# Antibody Fv variants against an archaeal nascent polypeptide-associated complex protein

Target, nascent polypeptide-associated complex protein from Archaea (possibly a single domain): MMPAGIDPKQMAKLMKQMGINTNEINASEVIINTEDKRIIIEDPHVVEISVQGQKSYQISGRVREEEKLFSEEDVKMVMEQANCSREEAVKALKETKGDIAEAIMKLQK

Starting Fv, heavy and light chains, each numbered sequentially: VH: EVQLQESGPGLAKPSQTLSLTCSVTGSSISLAYWNWIRKFPGNKLEYMGYIKPSGSTYYNPSLKSQISITRDTSKNHYYLQLNSVTTEDTATYYCARSWRLQRRIDVWGTGTTVTVSS VL: DIVLTQSPASLPVSLGQRATISCRASKSVSTSVRRYMHWYQQKPGQPPKPLIYLASNLHSGVPARFSGSGSGTDFTLNIHPVEEEDAATYYCQHTRHTPYTFGGGTKLEIK

A model of the two together, with the target as the first chain:
Amino acid sequence: MMPAGIDPKQMAKLMKQMGINTNEINASEVIINTEDKRIIIEDPHVVEISVQGQKSYQISGRVREEEKLFSEEDVKMVMEQANCSREEAVKALKETKGDIAEAIMKLQK
Amino acid sequence: EVQLQESGPGLAKPSQTLSLTCSVTGSSISLAYWNWIRKFPGNKLEYMGYIKPSGSTYYNPSLKSQISITRDTSKNHYYLQLNSVTTEDTATYYCARSWRLQRRIDVWGTGTTVTVSS
Amino acid sequence: DIVLTQSPASLPVSLGQRATISCRASKSVSTSVRRYMHWYQQKPGQPPKPLIYLASNLHSGVPARFSGSGSGTDFTLNIHPVEEEDAATYYCQHTRHTPYTFGGGTKLEIK
């Protein structure tokens, strides 16, 4: 987080005087795990920024997404709607490639 | 089997609030996503919004200041309220079930037509 | 919003022939895992019925003469051979991002 045209040593000194501390984190990837997908940042540049004890993170890198086929919440919904065991729900969700409506229909036959 | 049935006033006047009910049998409204879709006289379909198992809602931004979706889990009903209607809200209204991931609709209601006329 | 453009708006076809309906999205509705495009059939006086989900999967009870294909922004519904009961309006819908918009519809008519 350096403005263009400022000497890095001068910027670091100024930031420290204002109570802003940075810490570079050496990471191979960053994973943001959401309800529907995983966001994966490859070869990331990660800087932890602390302002008066409050931390934030600046992250850049190559971004890709992996969608989840299904979650534990989806398994629970299938179990409750189809009145079946967890094993049966997981099997049906795998067989339908995460299509909840088809998984329920299979189990209600 | 799952059945969805809309009910409403049939006729509304401009500036009134439109209230519709979806009665659901064969499926608990606590478990799935429950949607409202409408079809205008020109055969255009508009996705309006949903209520999910948690009770949280999504509304199409084009309707955000007008729309409310609620439910009554003891009656197994969910509702559409559309405030300050105009003649542009004349449509056939459908309730519909979907599920979290693909959000495709797997069951539609029969539809109810509402005419908004001064 | 992702805009879906269906073509043609009206499709007259002879019994036994092939009907091809196009749906084009203003932004991709595909990911590396899923194609978020669905098709519905609606006959006069009836609600829409699920037909194809996730671009190419037939909904339960749908005859094999229906098929779907495509990826990204370009999707196709095919009916071959066309039968008399196929006279209906067909709608595409995406569910990639809210709002889950619909195409304008294609009315299939038997000549």
């Amino acid at each position: 987080m350096m403005p263009a045209g400022i000497d890095p040593k001068q910027m670091a000194k100024l930031m420290k005087q204002m109570g802003i501390n940075t810490n570079e984190i050496n990471a191979s990837e960053v994973i943001i795990n959401t309800e529907d997908k995983r966001i994966i940042i490859e070869d990331p540049h990660v800087v932890e920024i602390s302002v008066q004890g409050q931390k934030s993170y600046q992250i850049s890198g190559r971004v890709r997404e992996e969608e989840k086929l299904f979650s534990e919440e989806d398994v629970k919904m299938v179990m409750e709607q189809a009145n079946c065991s967890r094993e049966e729900a997981v099997k049906a969700l795998k067989e339908t490639k995460g299509d909840i409506a088809e998984a329920i229909m299979k189990l209600q036959k | 089997e799952v059945q969805l049935q809309e009910s409403g006033p049939g006729l509304a006047k401009p500036s009134q609030t439109l209230s519709l009910t979806c009665s659901v049998t064969g499926s608990s409204i606590s478990l799935a996503y429950w949607n409202w879709i409408r079809k205008f006289p020109g055969n255009k379909l508009e996705y309006m919004g949903y209520i999910k198992p948690s009770g949280s809602t999504y509304y199409n931004p084009s309707l955000k200041s007008q729309i409310s979706i609620t439910r009554d889990t003891s009656k197994n009903h969910y509702y559409l309220q559309l405030n300050s209607v105009t003649t542009e809200d004349t449509a056939t209204y459908y309730c519909a079930r979907s599920w979290r991931l693909q959000r495709r609709i797997d069951v539609w209601g029969t539809g109810t037509t509402v005419t908004v006329s001064s | 919003d992702i805009v879906l453009t269906q073509s043609p708006a009206s499709l007259p076809v002879s019994l036994g022939q092939r009907a091809t309906i196009s749906c084009r999205a203003s932004k991709s509705v595909s990911t590396s895992v899923r194609r978020y495009m669905h098709w519905y059939q609606q006959k006069p006086g009836q609600p829409p019925k699920p037909l194809i989900y996730l671009a190419s999967n037939l909904h339960s009870g749908v005859p094999a003469r229906f098929s779907g294909s495509g990826s990204g922004t370009d999707f196709t519904l095919n009916i071959h051979p066309v039968e008399e009961e196929d006279a209906a309006t067909y709608y595409c819908q995406h569910t990639r991002h809210t709002p889950y918009t619909f195409g304008g519809g294609t009315k299939l008519e038997i000549k």

All structures and effects described here are model predictions, and none has been checked by experiment.

## Step 1: heavy Trp99Phe and light Thr31Val

With heavy Trp99Phe in CDR-H3 and light Thr31Val in CDR-L1, predicted affinity falls. In the starting design, the first incumbent, Trp99 rests against the target's helical residues Met77, Gln81, Ile100, Ala101 and Ile104, while Thr31 hydrogen-bonds to target Glu67. Phenylalanine offers less surface and valine lacks the hydroxyl, so either could be responsible. The variant cannot be placed reliably and is dropped.

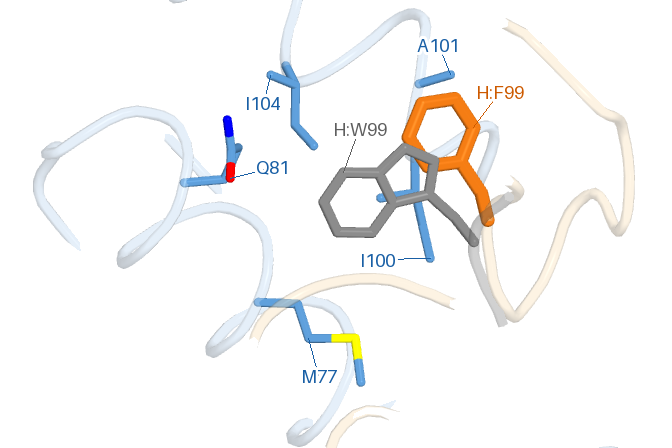
Heavy Trp99Phe laid onto the incumbent's pose, with the old side chain gray, the new one orange, and target Met77, Gln81, Ile100, Ala101 and Ile104 blue. Each close-up shows one of several predicted models, with close polar atoms joined by dashes; the text follows the consensus of the predictions, so the two can differ.

## Step 2: heavy Leu31Ser and Trp99Ile

Pairing heavy Leu31Ser in CDR-H1 with Trp99Ile is computed to be unfavorable. Leu31 lies against target Glu80 and Gln81, beside the patch that Trp99 covers. Both swaps remove nonpolar bulk, which plausibly leaves this surface poorly covered, but no dependable pose emerges to confirm it.

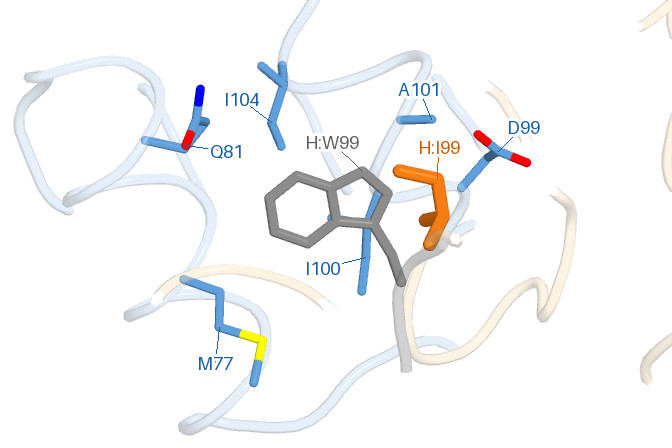
Heavy Trp99Ile laid onto the incumbent's pose, near target Met77, Gln81, Ile100 and Ile104.

## Step 3: heavy Leu31Pro and light Tyr36Arg

Heavy Leu31Pro and light Tyr36Arg in CDR-L1 are introduced together, and computed binding goes up. Pro31 keeps the contact with target Gln81 but not Glu80. Arg36 exchanges the tyrosine's hydrogen bond to target Glu67 for a salt bridge with Asp36, which heavy Arg100 relinquishes. Light Val33, Leu54 and His59 gain contacts with target Leu69, Lys97 and Met105, respectively. Proline may stiffen its loop and arginine suits an acidic partner, though this step cannot apportion credit. The variant becomes the incumbent.

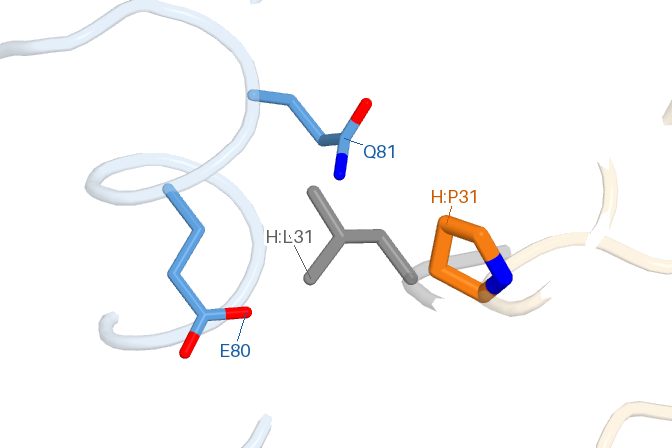
Heavy Leu31Pro beside target Glu80 and Gln81.

## Step 4: heavy Trp99Phe and light His59Lys

When heavy Trp99Phe accompanies light His59Lys in CDR-L2, predicted affinity falls. Phe99 keeps the hydrophobic contacts but no longer reaches target Gln81. His59 hydrogen-bonds to target Glu102 and leans on Met105, whereas Lys59 only grazes them, despite a charge that complements the glutamate. Either loss could matter, and neither swap is kept.

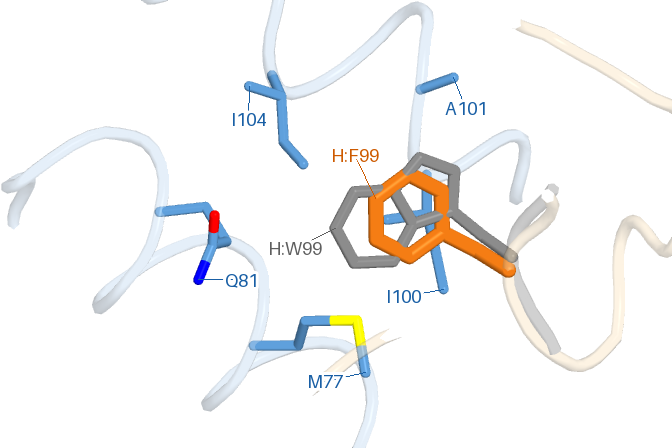
Heavy Trp99Phe among target Met77, Gln81, Ile100, Ala101 and Ile104.

## Step 5: heavy Arg103His

The CDR-H3 swap heavy Arg103His is computed to be favorable. A salt bridge to target Glu35 gives way to a hydrogen bond and packing with the same residue. Light Tyr53 gains contact with target Thr96, while heavy Arg100 loses hydrogen bonds to Ser71 and the Glu35 backbone. The compact ring may fit this version of the loop better, although the contacts do not clearly explain the gain. His103 is carried forward.

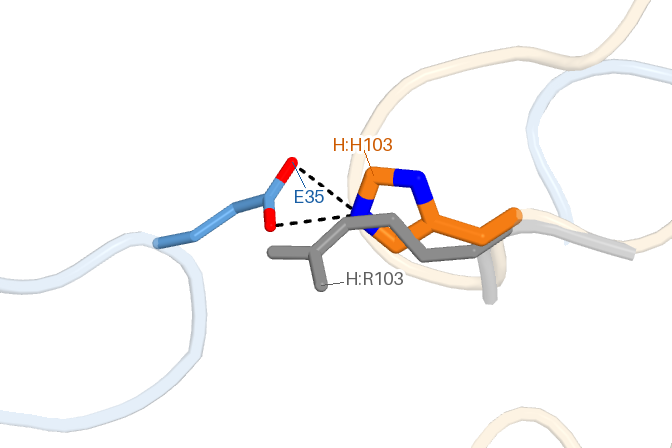
Heavy Arg103His next to target Glu35.

## Step 6: light Arg35Glu

Light Arg35Glu in CDR-L1 leaves predicted affinity essentially unchanged. Neither side chain makes a lasting contact with the target, which probably explains why a charge reversal is tolerated. The incumbent stays.

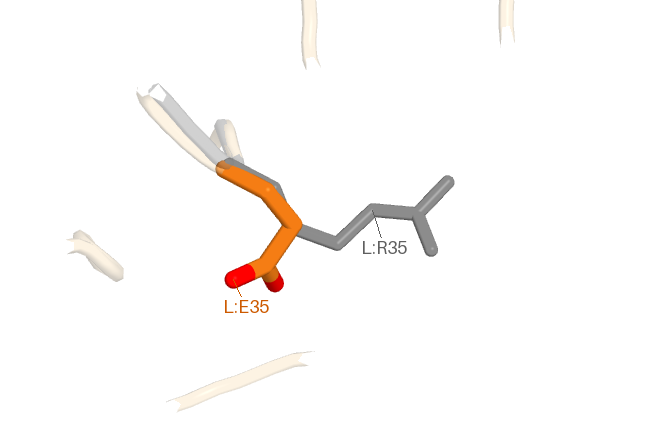
Light Arg35Glu, with no target residue close enough to draw.

## Step 7: heavy Asp106Pro and light Asn57Asp

With heavy Asp106Pro in CDR-H3 and light Asn57Asp in CDR-L2, computed binding goes down. Pro106 still touches target Ala101, and Asp57 turns a glancing contact with target Lys97 into a salt bridge. However, heavy Arg100 loses its salt bridge to target Glu35, and heavy Pro31 shifts from Gln81 to Met77. Proline may distort the base of CDR-H3, but the swaps are not separated, and both are discarded.

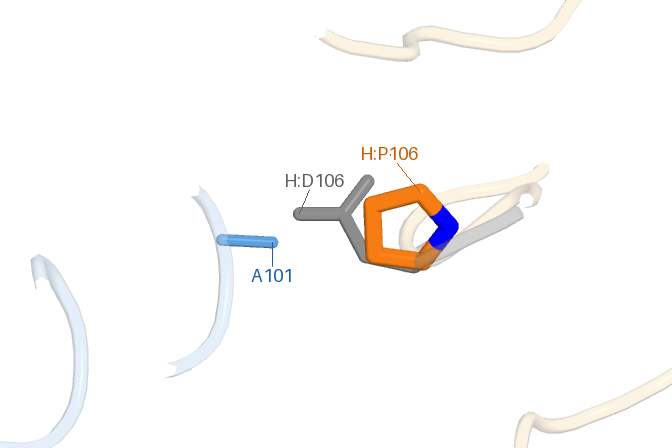
Heavy Asp106Pro beside target Ala101.

## Step 8: heavy Gln102Tyr and light Leu54Gln

Combining heavy Gln102Tyr in CDR-H3 with light Leu54Gln in CDR-L2 is computed to be neutral. Gln102 hydrogen-bonds to the backbone of target Gly98 and Ile100; Tyr102 bonds to that of Lys97 instead, still touching Gly98 but not Asp99. Gln54 adds hydrogen bonds to the target's Thr96 and Lys97 backbone. These may merely replace bonds to water, and the pair is not adopted.

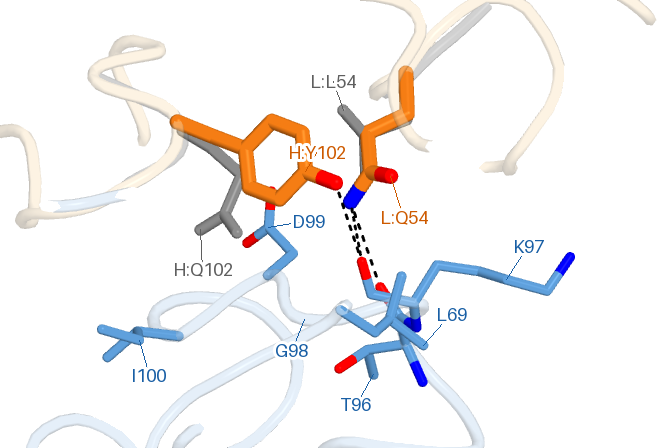
Heavy Gln102Tyr and light Leu54Gln around target Thr96, Lys97, Gly98, Asp99 and Ile100.

## Step 9: heavy Pro31Phe and light Arg36Tyr

Heavy Pro31Phe is combined with the reversion light Arg36Tyr, and predicted affinity falls. Phe31 reaches target Met77 as well as Gln81, while Tyr36 returns to Glu67 at the cost of the salt bridge with target Asp36. Heavy His103 also loses its hydrogen bond to target Glu35. The incumbent keeps proline and arginine, whose separate contributions remain unresolved here.

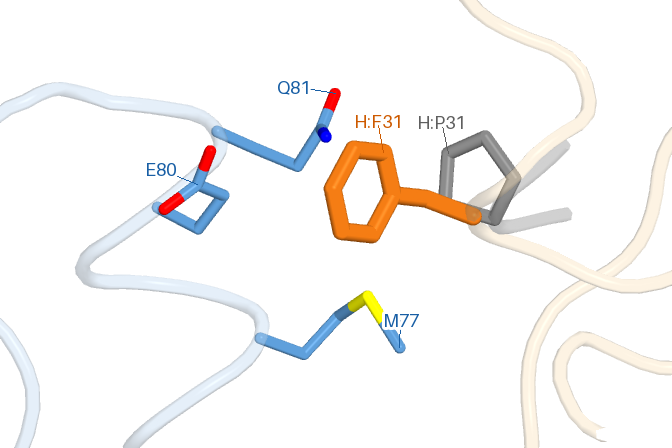
Heavy Pro31Phe near target Met77, Glu80 and Gln81.

## Step 10: heavy Trp99Tyr and His103Arg

For heavy Trp99Tyr together with His103Arg, computed binding goes down sharply. No reliable pose is found, so the fate of the Trp99 packing and of the His103 bond to target Glu35 is unknown. Earlier incumbents accommodate Arg103, which casts more suspicion on tyrosine, a smaller ring that brings a hydroxyl to a largely hydrophobic patch. The variant is set aside.

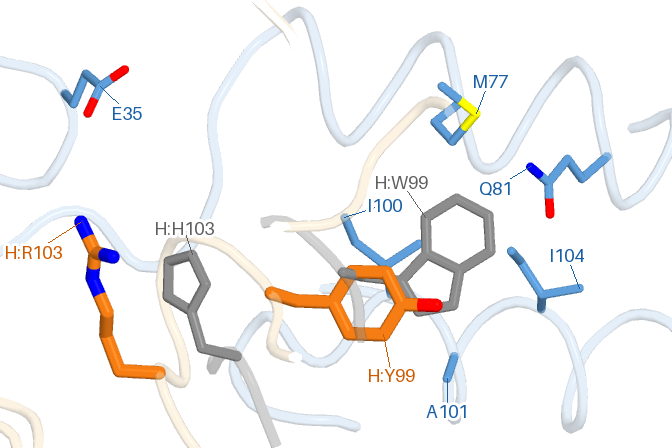
Heavy Trp99Tyr and His103Arg with target Glu35, Met77, Gln81, Ile100, Ala101 and Ile104.

## Step 11: heavy Pro31Leu

On its own, the reversion heavy Pro31Leu is computed to be unfavorable. Leucine touches target Glu80 rather than Gln81. Farther away, heavy Arg100 loses its salt bridge to target Glu35, and light Val33 and Tyr53 lose contact with Leu69 and Thr96. This isolates a benefit of proline, perhaps from a loop shape that helps seat the whole Fv. Pro31 is retained.

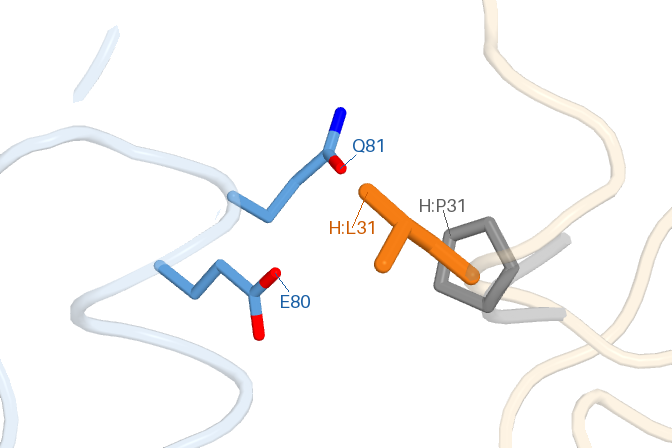
Heavy Pro31Leu beside target Glu80 and Gln81.

## Step 12: heavy Arg100Ile

Heavy Arg100Ile in CDR-H3 makes predicted affinity fall steeply. The incumbent's arginine forms salt bridges with target Glu35, Glu73 and Asp74. Short, uncharged isoleucine cannot pair with these carboxylates, which likely explains why the variant has no convincing pose. Arg100 stays.

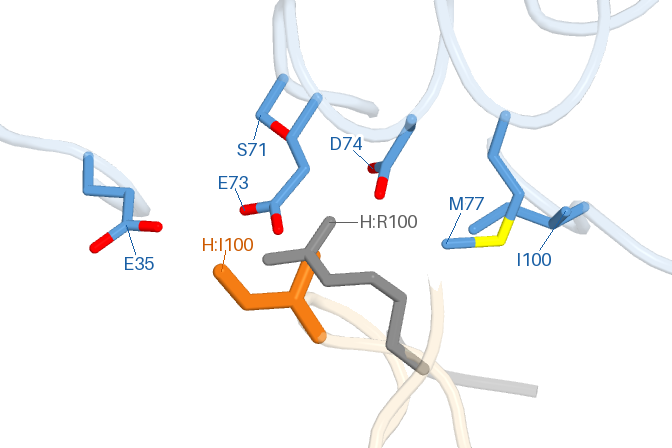
Heavy Arg100Ile facing target Glu35, Glu73 and Asp74.

## Step 13: heavy Pro31Thr and light Ser60Gln

With heavy Pro31Thr and light Ser60Gln in CDR-L2, computed binding goes down. Thr31 only brushes target Met77 and Gln81, and heavy Arg100 again loses its salt bridge to Glu35. Gln60 preserves the serine's backbone hydrogen bond to target Glu102 and its contact with Met105. In light of step 11, losing proline is the likelier cause. Neither swap is kept.

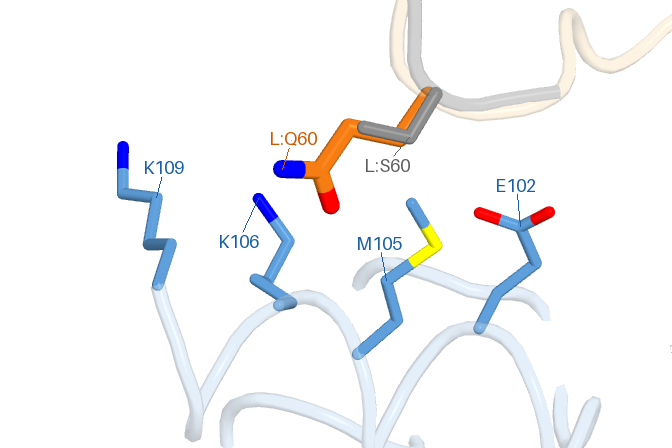
Light Ser60Gln near target Glu102, Met105, Lys106 and Lys109.

## Step 14: light Asn57Gln

Predicted affinity holds steady with light Asn57Gln. The longer amide settles against target Lys97, which asparagine scarcely reaches, but this peripheral contact appears to add little. The incumbent is unchanged.

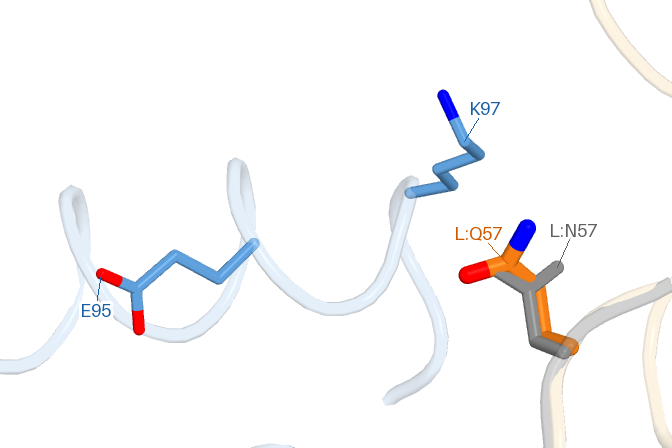
Light Asn57Gln near target Glu95 and Lys97.

## Step 15: heavy Gln102Ile

With heavy Gln102Ile, predicted affinity rises. Isoleucine gives up the hydrogen bonds to the target's Gly98 and Ile100 backbone but still sits against Gly98 and Asp99. Heavy Pro31 gains contact with target Met77 and heavy Arg100 with Ile100, while CDR-L1 contacts around target Glu67 to Leu69 rearrange. A branched nonpolar side chain may cover this glycine-containing loop at a lower desolvation cost, or steady CDR-H3. The variant becomes the incumbent.

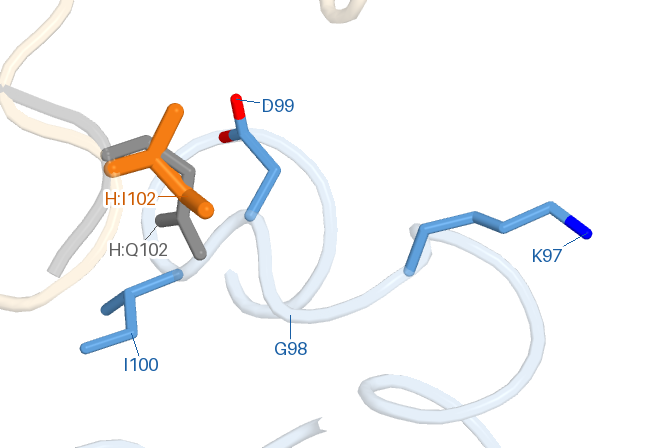
Heavy Gln102Ile against target Lys97, Gly98, Asp99 and Ile100.

## Step 16: heavy Trp99Phe and Leu101Lys

Heavy Trp99Phe plus Leu101Lys, both in CDR-H3, is computed to be unfavorable. Phe99 again misses target Gln81, and heavy Pro31 loses contact with Met77 and Gln81. Leu101 nestles among target Glu35, Asp36, Phe70, Asp74 and Gly98; lysine forms salt bridges with the aspartates but keeps only the Phe70 packing. The new charge pairs apparently fail to offset the lost packing, and both swaps are dropped.

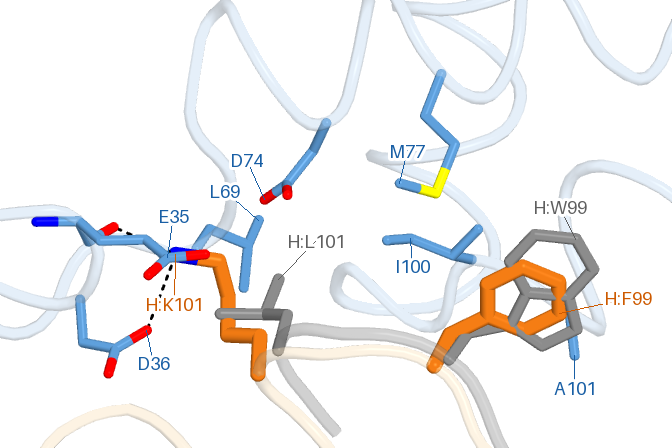
Heavy Leu101Lys and Trp99Phe with target Glu35, Asp36, Asp74, Met77 and Ile100.

## Step 17: heavy Ser30Thr and His103Arg

Heavy Ser30Thr in CDR-H1 together with His103Arg leaves computed binding about level. Position 30 stays clear of the target, and Arg103 makes no stable contact in place of the histidine's bond to target Glu35. Heavy Tyr33, Arg100 and Leu101 also lose Glu35 contacts, but light Thr31, Val33 and Arg34 engage target Asp36, possibly compensating. The advantage of His103 thus seems to depend on context. The incumbent stands.

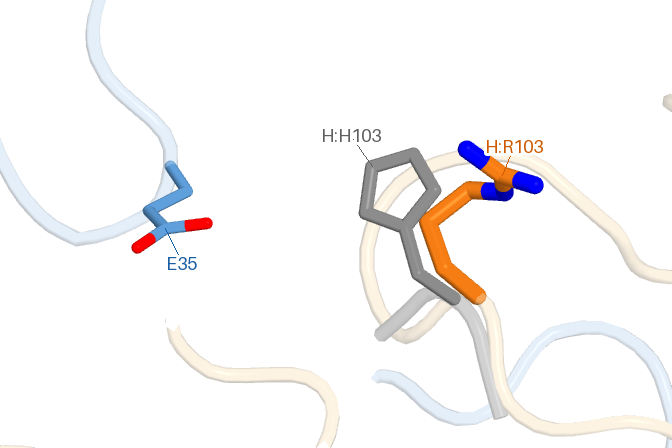
Heavy His103Arg near target Glu35.

## Step 18: heavy Ser30Thr

Alone, heavy Ser30Thr is computed to make no appreciable difference. Neither residue engages the target steadily, and neighboring Pro31 loses its Met77 contact without evident cost. Ser30 is retained.

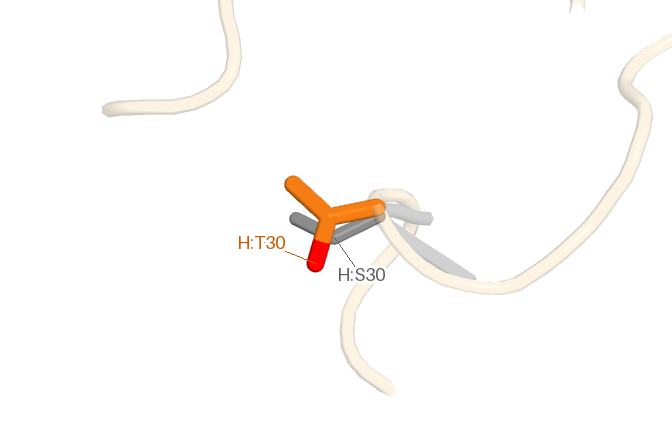
Heavy Ser30Thr, with no target residue within drawing range.

## Final design and the target's preferences

The best design is the incumbent from step 15, carrying heavy Leu31Pro, Gln102Ile and Arg103His and light Tyr36Arg. Its predicted binding is far stronger than that of the starting Fv, and its interface is modelled with moderate confidence.

Final Fv: VH: EVQLQESGPGLAKPSQTLSLTCSVTGSSISPAYWNWIRKFPGNKLEYMGYIKPSGSTYYNPSLKSQISITRDTSKNHYYLQLNSVTTEDTATYYCARSWRLIHRIDVWGTGTTVTVSS VL: DIVLTQSPASLPVSLGQRATISCRASKSVSTSVRRRMHWYQQKPGQPPKPLIYLASNLHSGVPARFSGSGSGTDFTLNIHPVEEEDAATYYCQHTRHTPYTFGGGTKLEIK

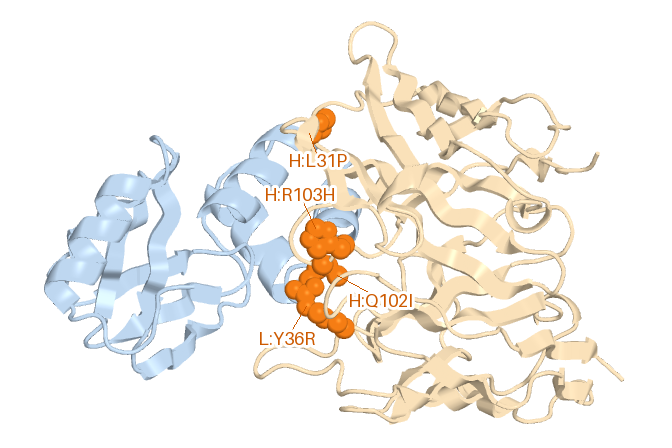
The final complex, with the target pale blue, the binder pale orange and side chains that differ from the start as orange spheres.

The predictions favor an interface centered on CDR-H3. Heavy position 100 needs a long, positive side chain for the acidic cluster around target Glu73 and Asp74. Heavy 99 suits tryptophan, which spans the helical patch from target Met77 and Gln81 to Ile104; every smaller replacement fares worse, though always alongside another swap. The models also prefer proline at heavy 31, nonpolar isoleucine at heavy 102 against target Gly98 and Asp99, and, less consistently, histidine at heavy 103 beside Glu35.

Supporting contacts, not tested singly, come from heavy Leu101 against target Phe70, heavy Arg104 with Asp99 and Glu102, light Arg36 with Asp36, and light His59 and Ser60 along Glu102 and Met105. Swaps at heavy 30, light 35 and light 57 alone change little. The predictions argue against removing the charge at heavy 100, shrinking heavy 99, replacing heavy Pro31, or adding salt bridges at the expense of close packing.